Our target was a toxin of the death-on-curing family, from a type II toxin-antitoxin system in Actinomycetota. The site was a largely helical surface, with aliphatic and aromatic side chains interspersed among charged ones and a few loops alongside.

The target had this sequence: MIVEYLDLADYVGIAAEVTGLNEAVVLRIANLDLADSALHAPSAEFGGEEFYPDLVTKAALLLVRLAKNHPLPDGNKRVAWVAMRYFLILNDIEWSN

The starting minibinder, 89 residues with two helices, had this one: MKKKKKKRLSSSGSSSKGRIKIIRKLISSLPNIFEDLKKIVDKLSKQIDEISEIASNDDSEDVQEMLKEYREKYPIFAEVFEAFQKEPN

Predicted structure:
Amino acid sequence: MIVEYLDLADYVGIAAEVTGLNEAVVLRIANLDLADSALHAPSAEFGGEEFYPDLVTKAALLLVRLAKNHPLPDGNKRVAWVAMRYFLILNDIEWSN
Amino acid sequence: MKKKKKKRLSSSGSSSKGRIKIIRKLISSLPNIFEDLKKIVDKLSKQIDEISEIASNDDSEDVQEMLKEYREKYPIFAEVFEAFQKEPN
Repeated sequence: MIVEYLDLADYVGIAAEVTGLNEAVVLRIANLDLADSALHAPSAEFGGEEFYPDLVTKAALLLVRLAKNHPLPDGNKRVAWVAMRYFLILNDIEWSN
Repeated sequence: MKKKKKKRLSSSGSSSKGRIKIIRKLISSLPNIFEDLKKIVDKLSKQIDEISEIASNDDSEDVQEMLKEYREKYPIFAEVFEAFQKEPN
């Protein structure tokens, strides 16, 4: 029904855990505009019509954009993977099958 | 009548600890990224094959739309799998 999207706080928390840095350091070194852009891509819409209504497609887009936008100096693929999996959990999707 | 947007895991202080626990569990799976991506790609490929077999004998709109949806998902994940497998970092 209503999709739960990650925000920058979620991203920073994930990035901190992945990199081993505290969140204050992540906030200083990450390009938060690039991260924010990736986080909003799955919810993109025009005229009330979503470009990507499917949850699996949204998850894949989140993964690709975080990895490719490169908001961190290192660890972007690992952060993108964790963020995608966390997005699925937030939306009650279990992808073990 | 907007659904709550805050999250599934409660937003108070205890939910923050629950979030961190989930994140750390997901991080423990990072050494298996390629295997997990391969499983997703293989599952999507199998679903495409199964639906394609049905679609070869059934031109109904429902079956054709299902096949279209699965084919749209597959390229994104296949691209990610290839990138993660071949590019360092």

Every structure and every change in binding described here was computed, and none was measured. Each design made one or more swaps in the parent sequence, meaning the best binder up to that point.

The first design combined L26I and L37H in the binder's first helix with F77R in its second, and it ranked worse. Neither it nor the parent could be placed reliably on the target, so contacts offered no explanation. Replacing two hydrophobic side chains with polar ones may have been the cost.

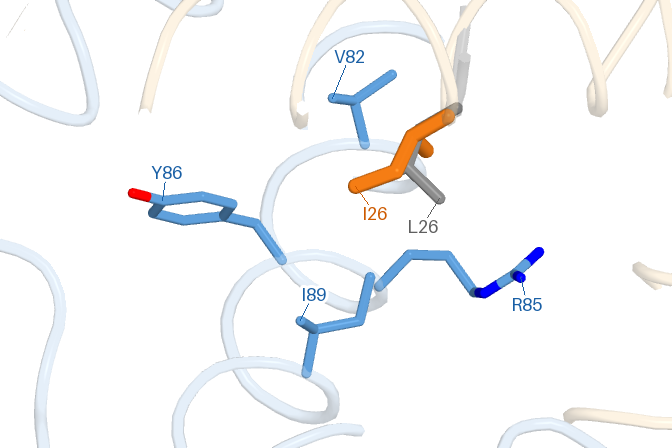
L26I is shown near target V82, R85, Y86 and I89, with the old side chain gray, the new one orange and target residues blue. In every panel, a dashed line is a polar contact in that particular model; only those that persist from model to model count as bonds in the text.

With K4Y in the opening loop and I76E in the second helix, predicted affinity decreased. The binding mode remained uncertain, though once again a hydrophobic helix residue had given way to a charge.

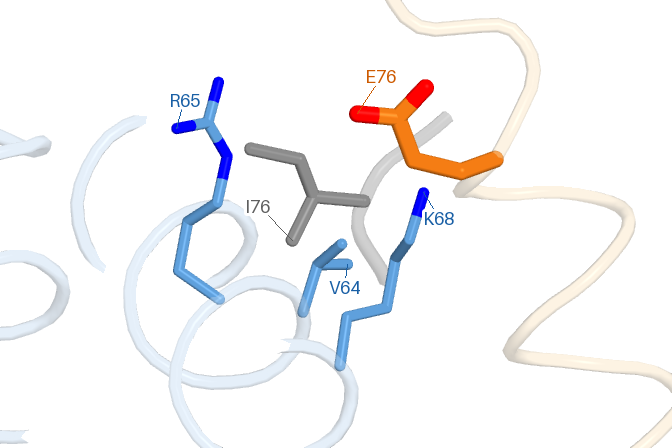
I76E appears beside target V64, R65 and K68, with the old binder laid onto the new pose.

Next came I23L, R24F and D36G, all in the first helix, and predicted affinity was lower. There was no dependable interface to inspect. Glycine tends to loosen helices, but its effect could not be separated from the others.

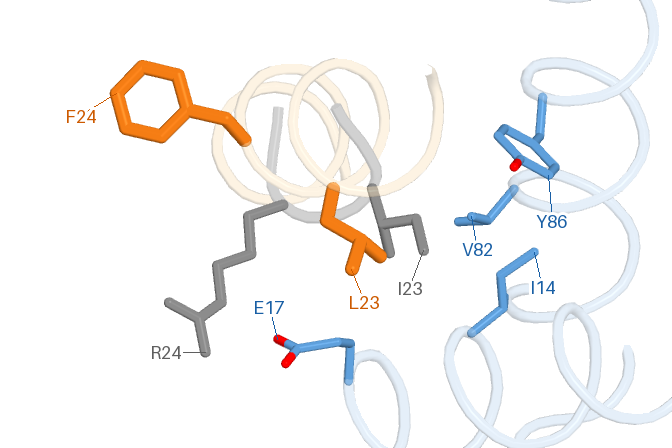
I23L and R24F are drawn with target I14, E17, V82 and Y86.

D36Q alone ranked about the same as the parent. Removing this first-helix charge while keeping a polar side chain did not settle the binder into a clear position.

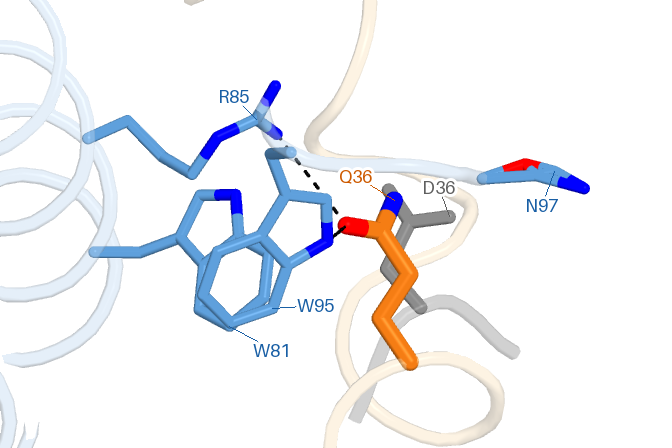
D36Q is shown near target W81, R85, W95 and N97.

Pairing K5A in the opening loop with K73L in the second helix left predicted affinity essentially unchanged. Two positive charges were gone, and the docking was still unresolved.

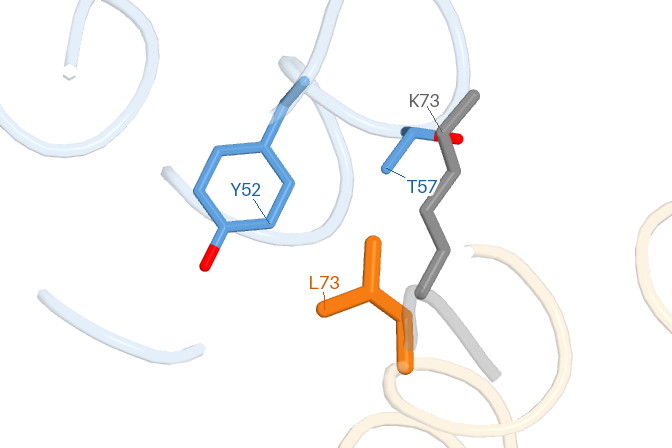
K73L appears with target Y52 and T57, the old binder overlaid on the new pose.

K2P and K5P together made no real difference to the ranking. Prolines restrict the backbone, but putting them in the opening loop produced no trustworthy complex.

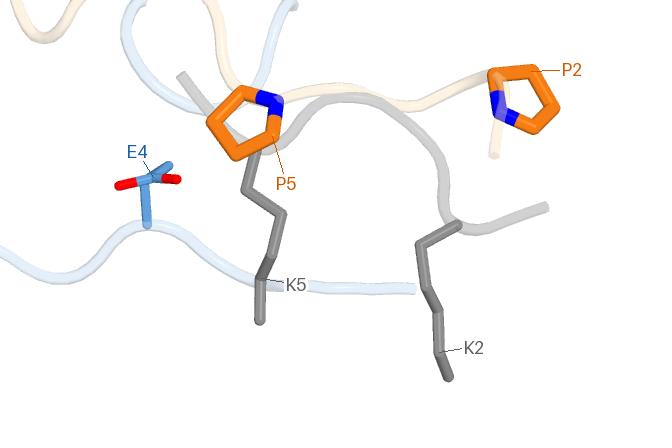
K2P and K5P are shown with target E4, the old binder superimposed on the new pose.

A design with K6S in that loop, L26G in the first helix and K73E in the second ranked worse. Its placement was too doubtful to say why. Trading leucine for glycine and reversing a charge were both plausible liabilities.

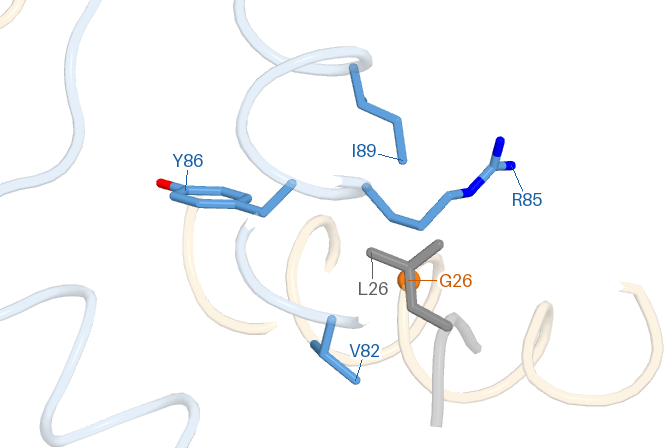
L26G is drawn with target V82, R85, Y86 and I89.

When the loop swap K7Y joined L37H and I40V in the first helix, predicted affinity decreased, again without a credible binding mode. Both designs containing L37H had lost ground, which hinted at a preference for leucine there, although neither tested it alone.

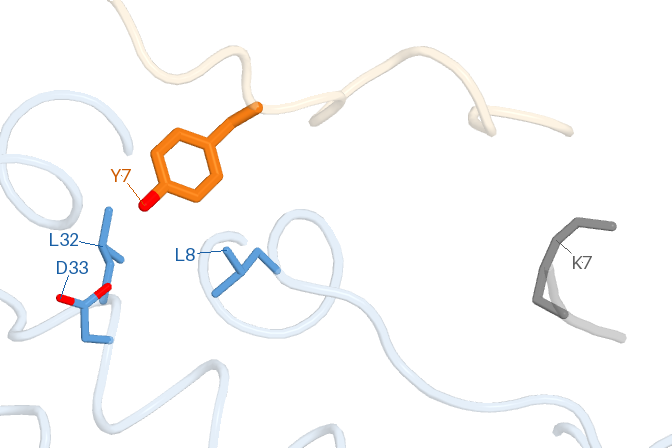
K7Y appears near target L8, L32 and D33, with the old binder laid onto the new pose.

The first-helix swaps I23F, R24K and D49K left predicted affinity about where it had been. An added aromatic ring and altered charges did not define an interface, and the starting binder remained the parent sequence.

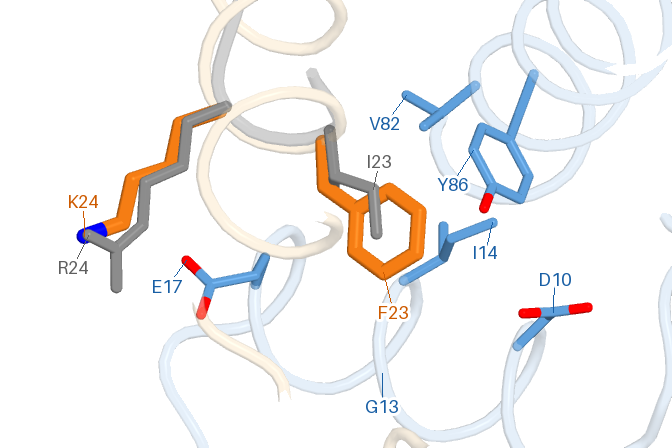
I23F and R24K are shown with target residues including G13, I14, E17 and Y86.

Then came A83I, in the second helix, and predicted affinity increased. The binder now adopted a well-defined pose. Its new isoleucine lay against target V64, A67, K68 and K77, and made a backbone hydrogen bond with that last lysine. Lysine has a long hydrocarbon stem, so this patch offered more nonpolar surface than its charges suggested, and isoleucine probably covered it better than alanine could. This single swap earned the credit and entered the parent sequence.

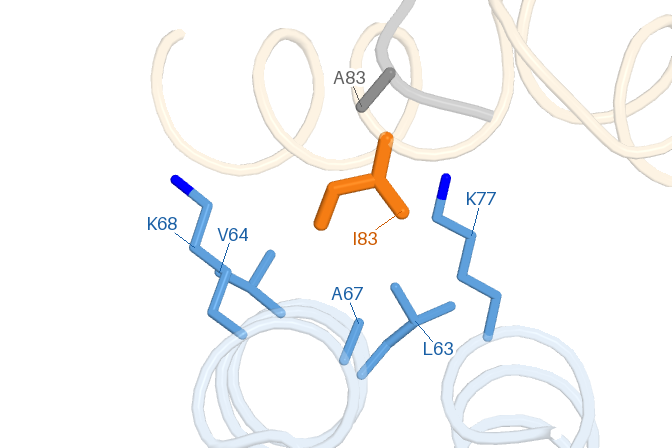
A83I is drawn among target L63, V64, A67, K68 and K77.

With S29M and K39R in the first helix, the design ranked about level with its parent. The serine had only grazed target W81 and R85, whereas methionine rested against W81. Arginine drew closer to target N97 than lysine had, and binder R8 gained a salt bridge to target E4. These extra contacts brought no predicted benefit, and neither swap was kept.

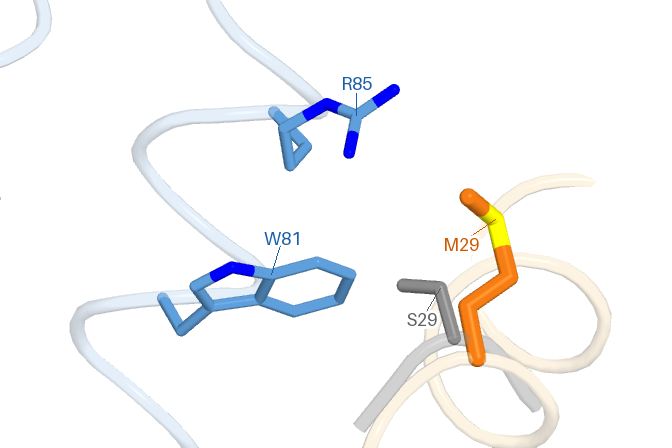
S29M is shown beside target W81 and R85.

I23F in the first helix and K73R in the second gave a far higher predicted affinity. Phenylalanine retained isoleucine's contacts with target I14, E17 and Y86 and also reached G13, where the lack of a side chain plausibly left room for a ring. The lysine had merely brushed target D54 and T57, while arginine settled against D54 and V56 and formed a salt bridge with D54. Elsewhere, binder R8 paired with target D10, and binder I20 and I76 met target E17 and T57, respectively.

Both swaps were carried forward, with their shares of the gain unknown. I23F had earlier appeared in a neutral design, so any benefit may have depended on its companions or on an established pose.

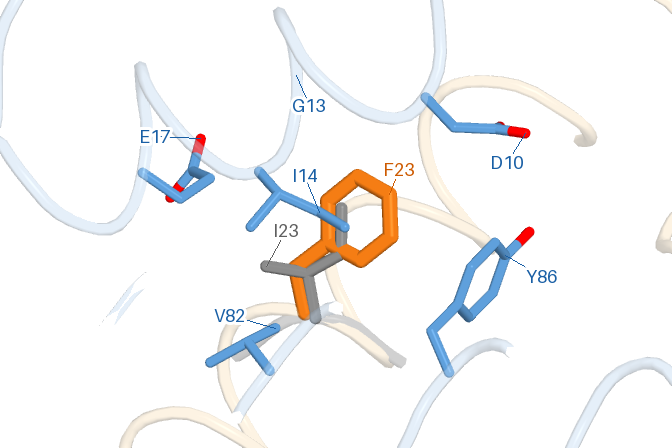
I23F appears with target D10, G13, I14, E17, V82 and Y86.

The next design carried I33A in the first helix and E72Q in the second, and it ranked far better. Alanine still touched target W81, as isoleucine had. Nearby, binder S29 gained a hydrogen bond to target R85, and binder D36 left target W81 to contact and hydrogen-bond with W95. The smaller side chain may have let the helix seat differently.

At binder position 72, glutamate had hardly reached target T57. Glutamine leaned on it and hydrogen-bonded to the backbone of target F51, although binder I76 lost its own contact with T57. An amide can donate a hydrogen bond where a carboxylate cannot, and shedding negative charge near target D54 may also have helped. The two swaps joined the parent sequence together.

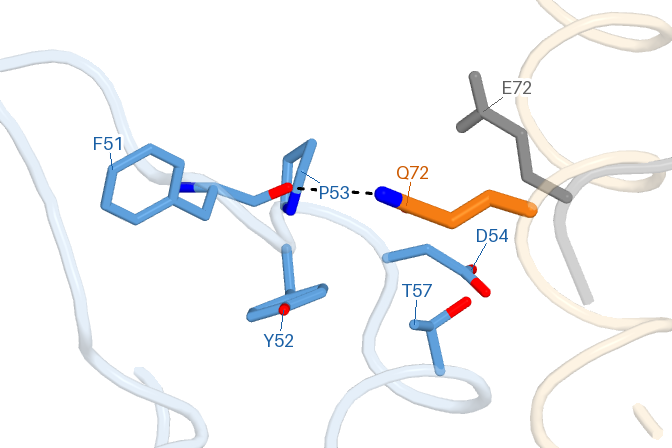
E72Q is shown with target F51, Y52, P53, D54 and T57.

With R19S in the first helix and Q72M and F84L in the second, predicted affinity decreased sharply. Serine hydrogen-bonded to target Y86 but gave up arginine's salt bridge to target D10. Methionine touched target Y52 and T57 but lacked glutamine's bond to the F51 backbone. Leucine reached only target W81, where phenylalanine had also spanned L63 and K77. Each swap removed a specific interaction, and any of them could have mattered.

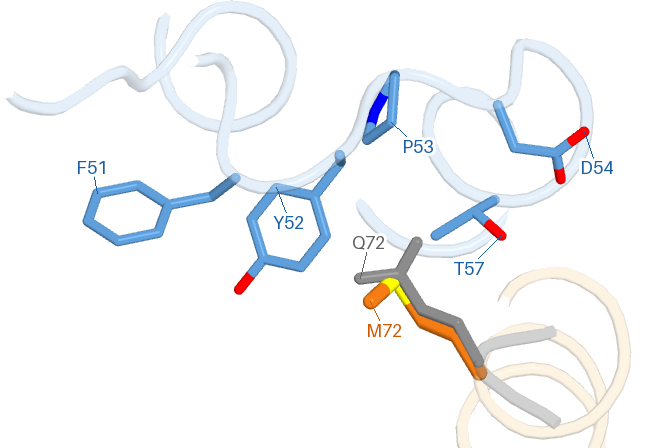
Q72M is drawn beside target F51, Y52, P53, D54 and T57.

F23S, on its own, ranked far worse. Serine kept the contact with target E17 but lost G13, I14 and Y86. Farther off, binder R73 lost its packing against target D54, while binder I83 gained some against target K68. This isolated position 23 as important, most likely because a small polar side chain could not cover the patch under the ring.

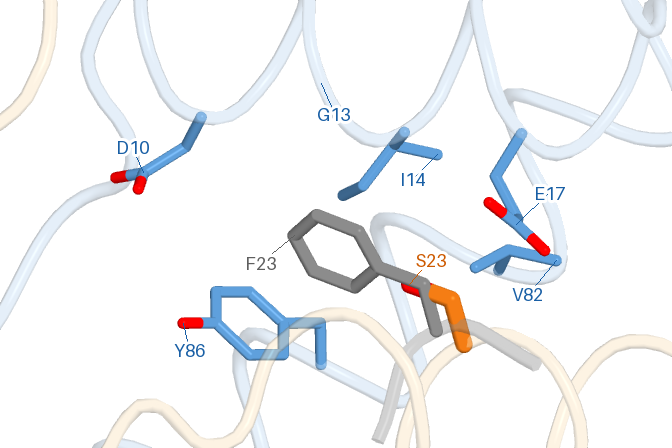
F23S appears with target residues including G13, I14, E17 and Y86.

For L26K in the first helix together with N89D at the binder's tail, predicted affinity was far lower. The complex no longer had a reliable arrangement. Leucine had nestled among target V82, R85, Y86 and I89, whereas asparagine had only skimmed the target stretch from D74 to R78. Lysine was therefore the likelier cause, since it brought a positive charge to a mostly hydrophobic patch beside an arginine.

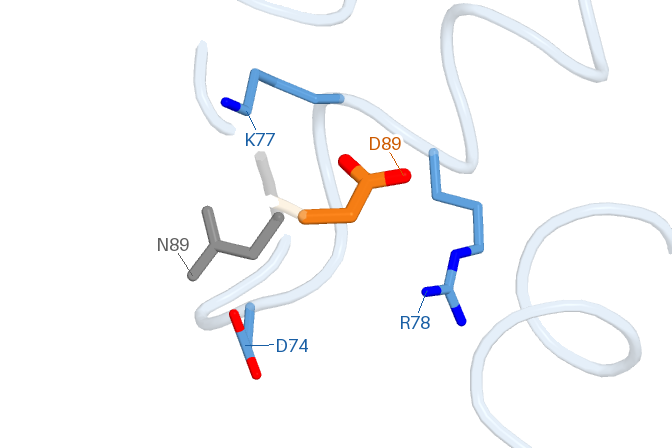
N89D is shown near target D74, K77 and R78.

Combining L26I with M1F and N89Y at the two ends of the chain left predicted affinity little changed. Isoleucine preserved leucine's partners, suggesting that another aliphatic residue was tolerated. Phenylalanine found target V56, L88, I93 and W95, where methionine had made no lasting contact, and tyrosine only brushed target R78. Binder F23 added target V82, but binder D36 lost its hold on target W95. Gains and losses may have cancelled, and the parent sequence stayed as it was.

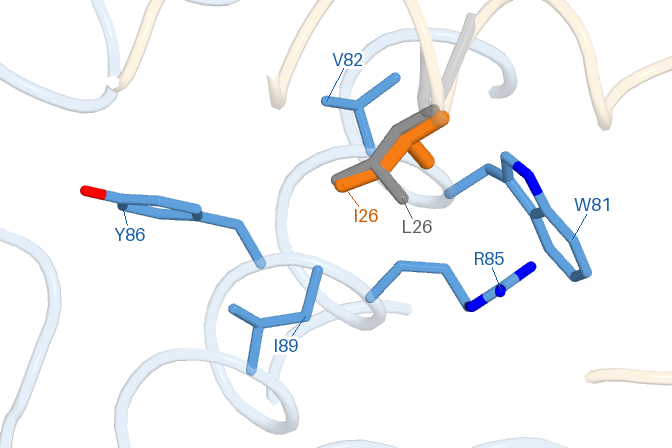
L26I is drawn among target W81, V82, R85, Y86 and I89.

With I76Y and V80A in the second helix and N89D at the tail, predicted affinity was higher. Isoleucine had touched target Y52 and A60, and tyrosine extended that to T57 and L61. One turn along, alanine kept valine's contact with target L63 but gave up A60, perhaps making room for the ring. Aspartate rested against target R78, a suitable neighbour for an acid, although no salt bridge was seen. Binder D36, R73 and I83 picked up packing with target W81, T57 and K68, respectively, while binder E79 lost its packing against K68.

All three swaps were kept, and none could be credited alone. The presence of N89D here did strengthen the suspicion that L26K had caused the earlier collapse.

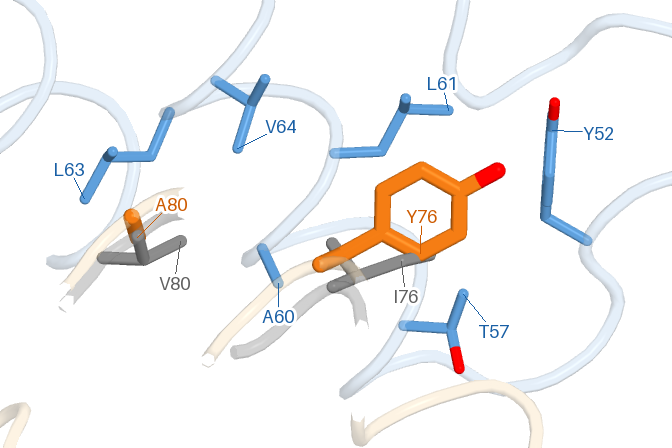
I76Y and V80A are shown with target Y52, T57, A60, L61, L63 and V64.

That design was the best overall. Carrying I23F, I33A, E72Q, K73R, I76Y, V80A, A83I and N89D, it ranked far better than the start and had a confidently predicted interface.

Its sequence was: MKKKKKKRLSSSGSSSKGRIKIFRKLISSLPNAFEDLKKIVDKLSKQIDEISEIASNDDSEDVQEMLKEYRQRYPYFAEAFEIFQKEPD

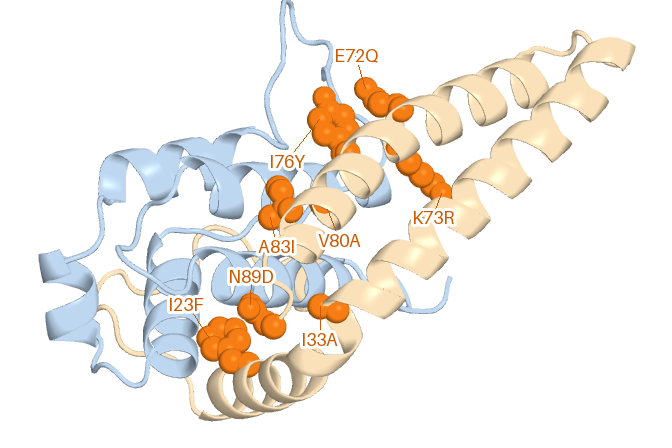
The whole complex is shown with the target pale blue, the binder pale orange and side chains that differ from the start as orange spheres.

So what did this target want from a binder? On the first helix, the predictions favored a large hydrophobic side chain such as phenylalanine at 23, over target G13, I14 and Y86, and leucine or isoleucine at 26, against target V82 and I89. Alanine sufficed at 33, where it joined binder L30 and L37 around target W81. Polar contacts flanked this strip, with binder R19 and R24 pairing with target D10 and E17, and binder S29 and D36 hydrogen-bonding to target R85 and W95.

On the second helix, the clearest preference was for isoleucine over alanine at 83, beside a phenylalanine at 84 that spanned target L63, K77 and W81. The favored combinations also placed a hydrogen-bonding amide at 72 by the target's F51 backbone, arginine at 73 against target D54, and tyrosine at 76 with a small neighbour at 80.

The predictions argued directly against a small polar residue at 23. Less directly, since those swaps came in groups, they argued against lysine or glycine at 26, against polar replacements for binder L37 and F77 or an acid at 76, and against giving up the interactions of binder R19, Q72 and F84. Extra contacts alone did not guarantee higher predicted affinity, and the favored designs kept the hydrophobic patches covered while matching the polar groups around them.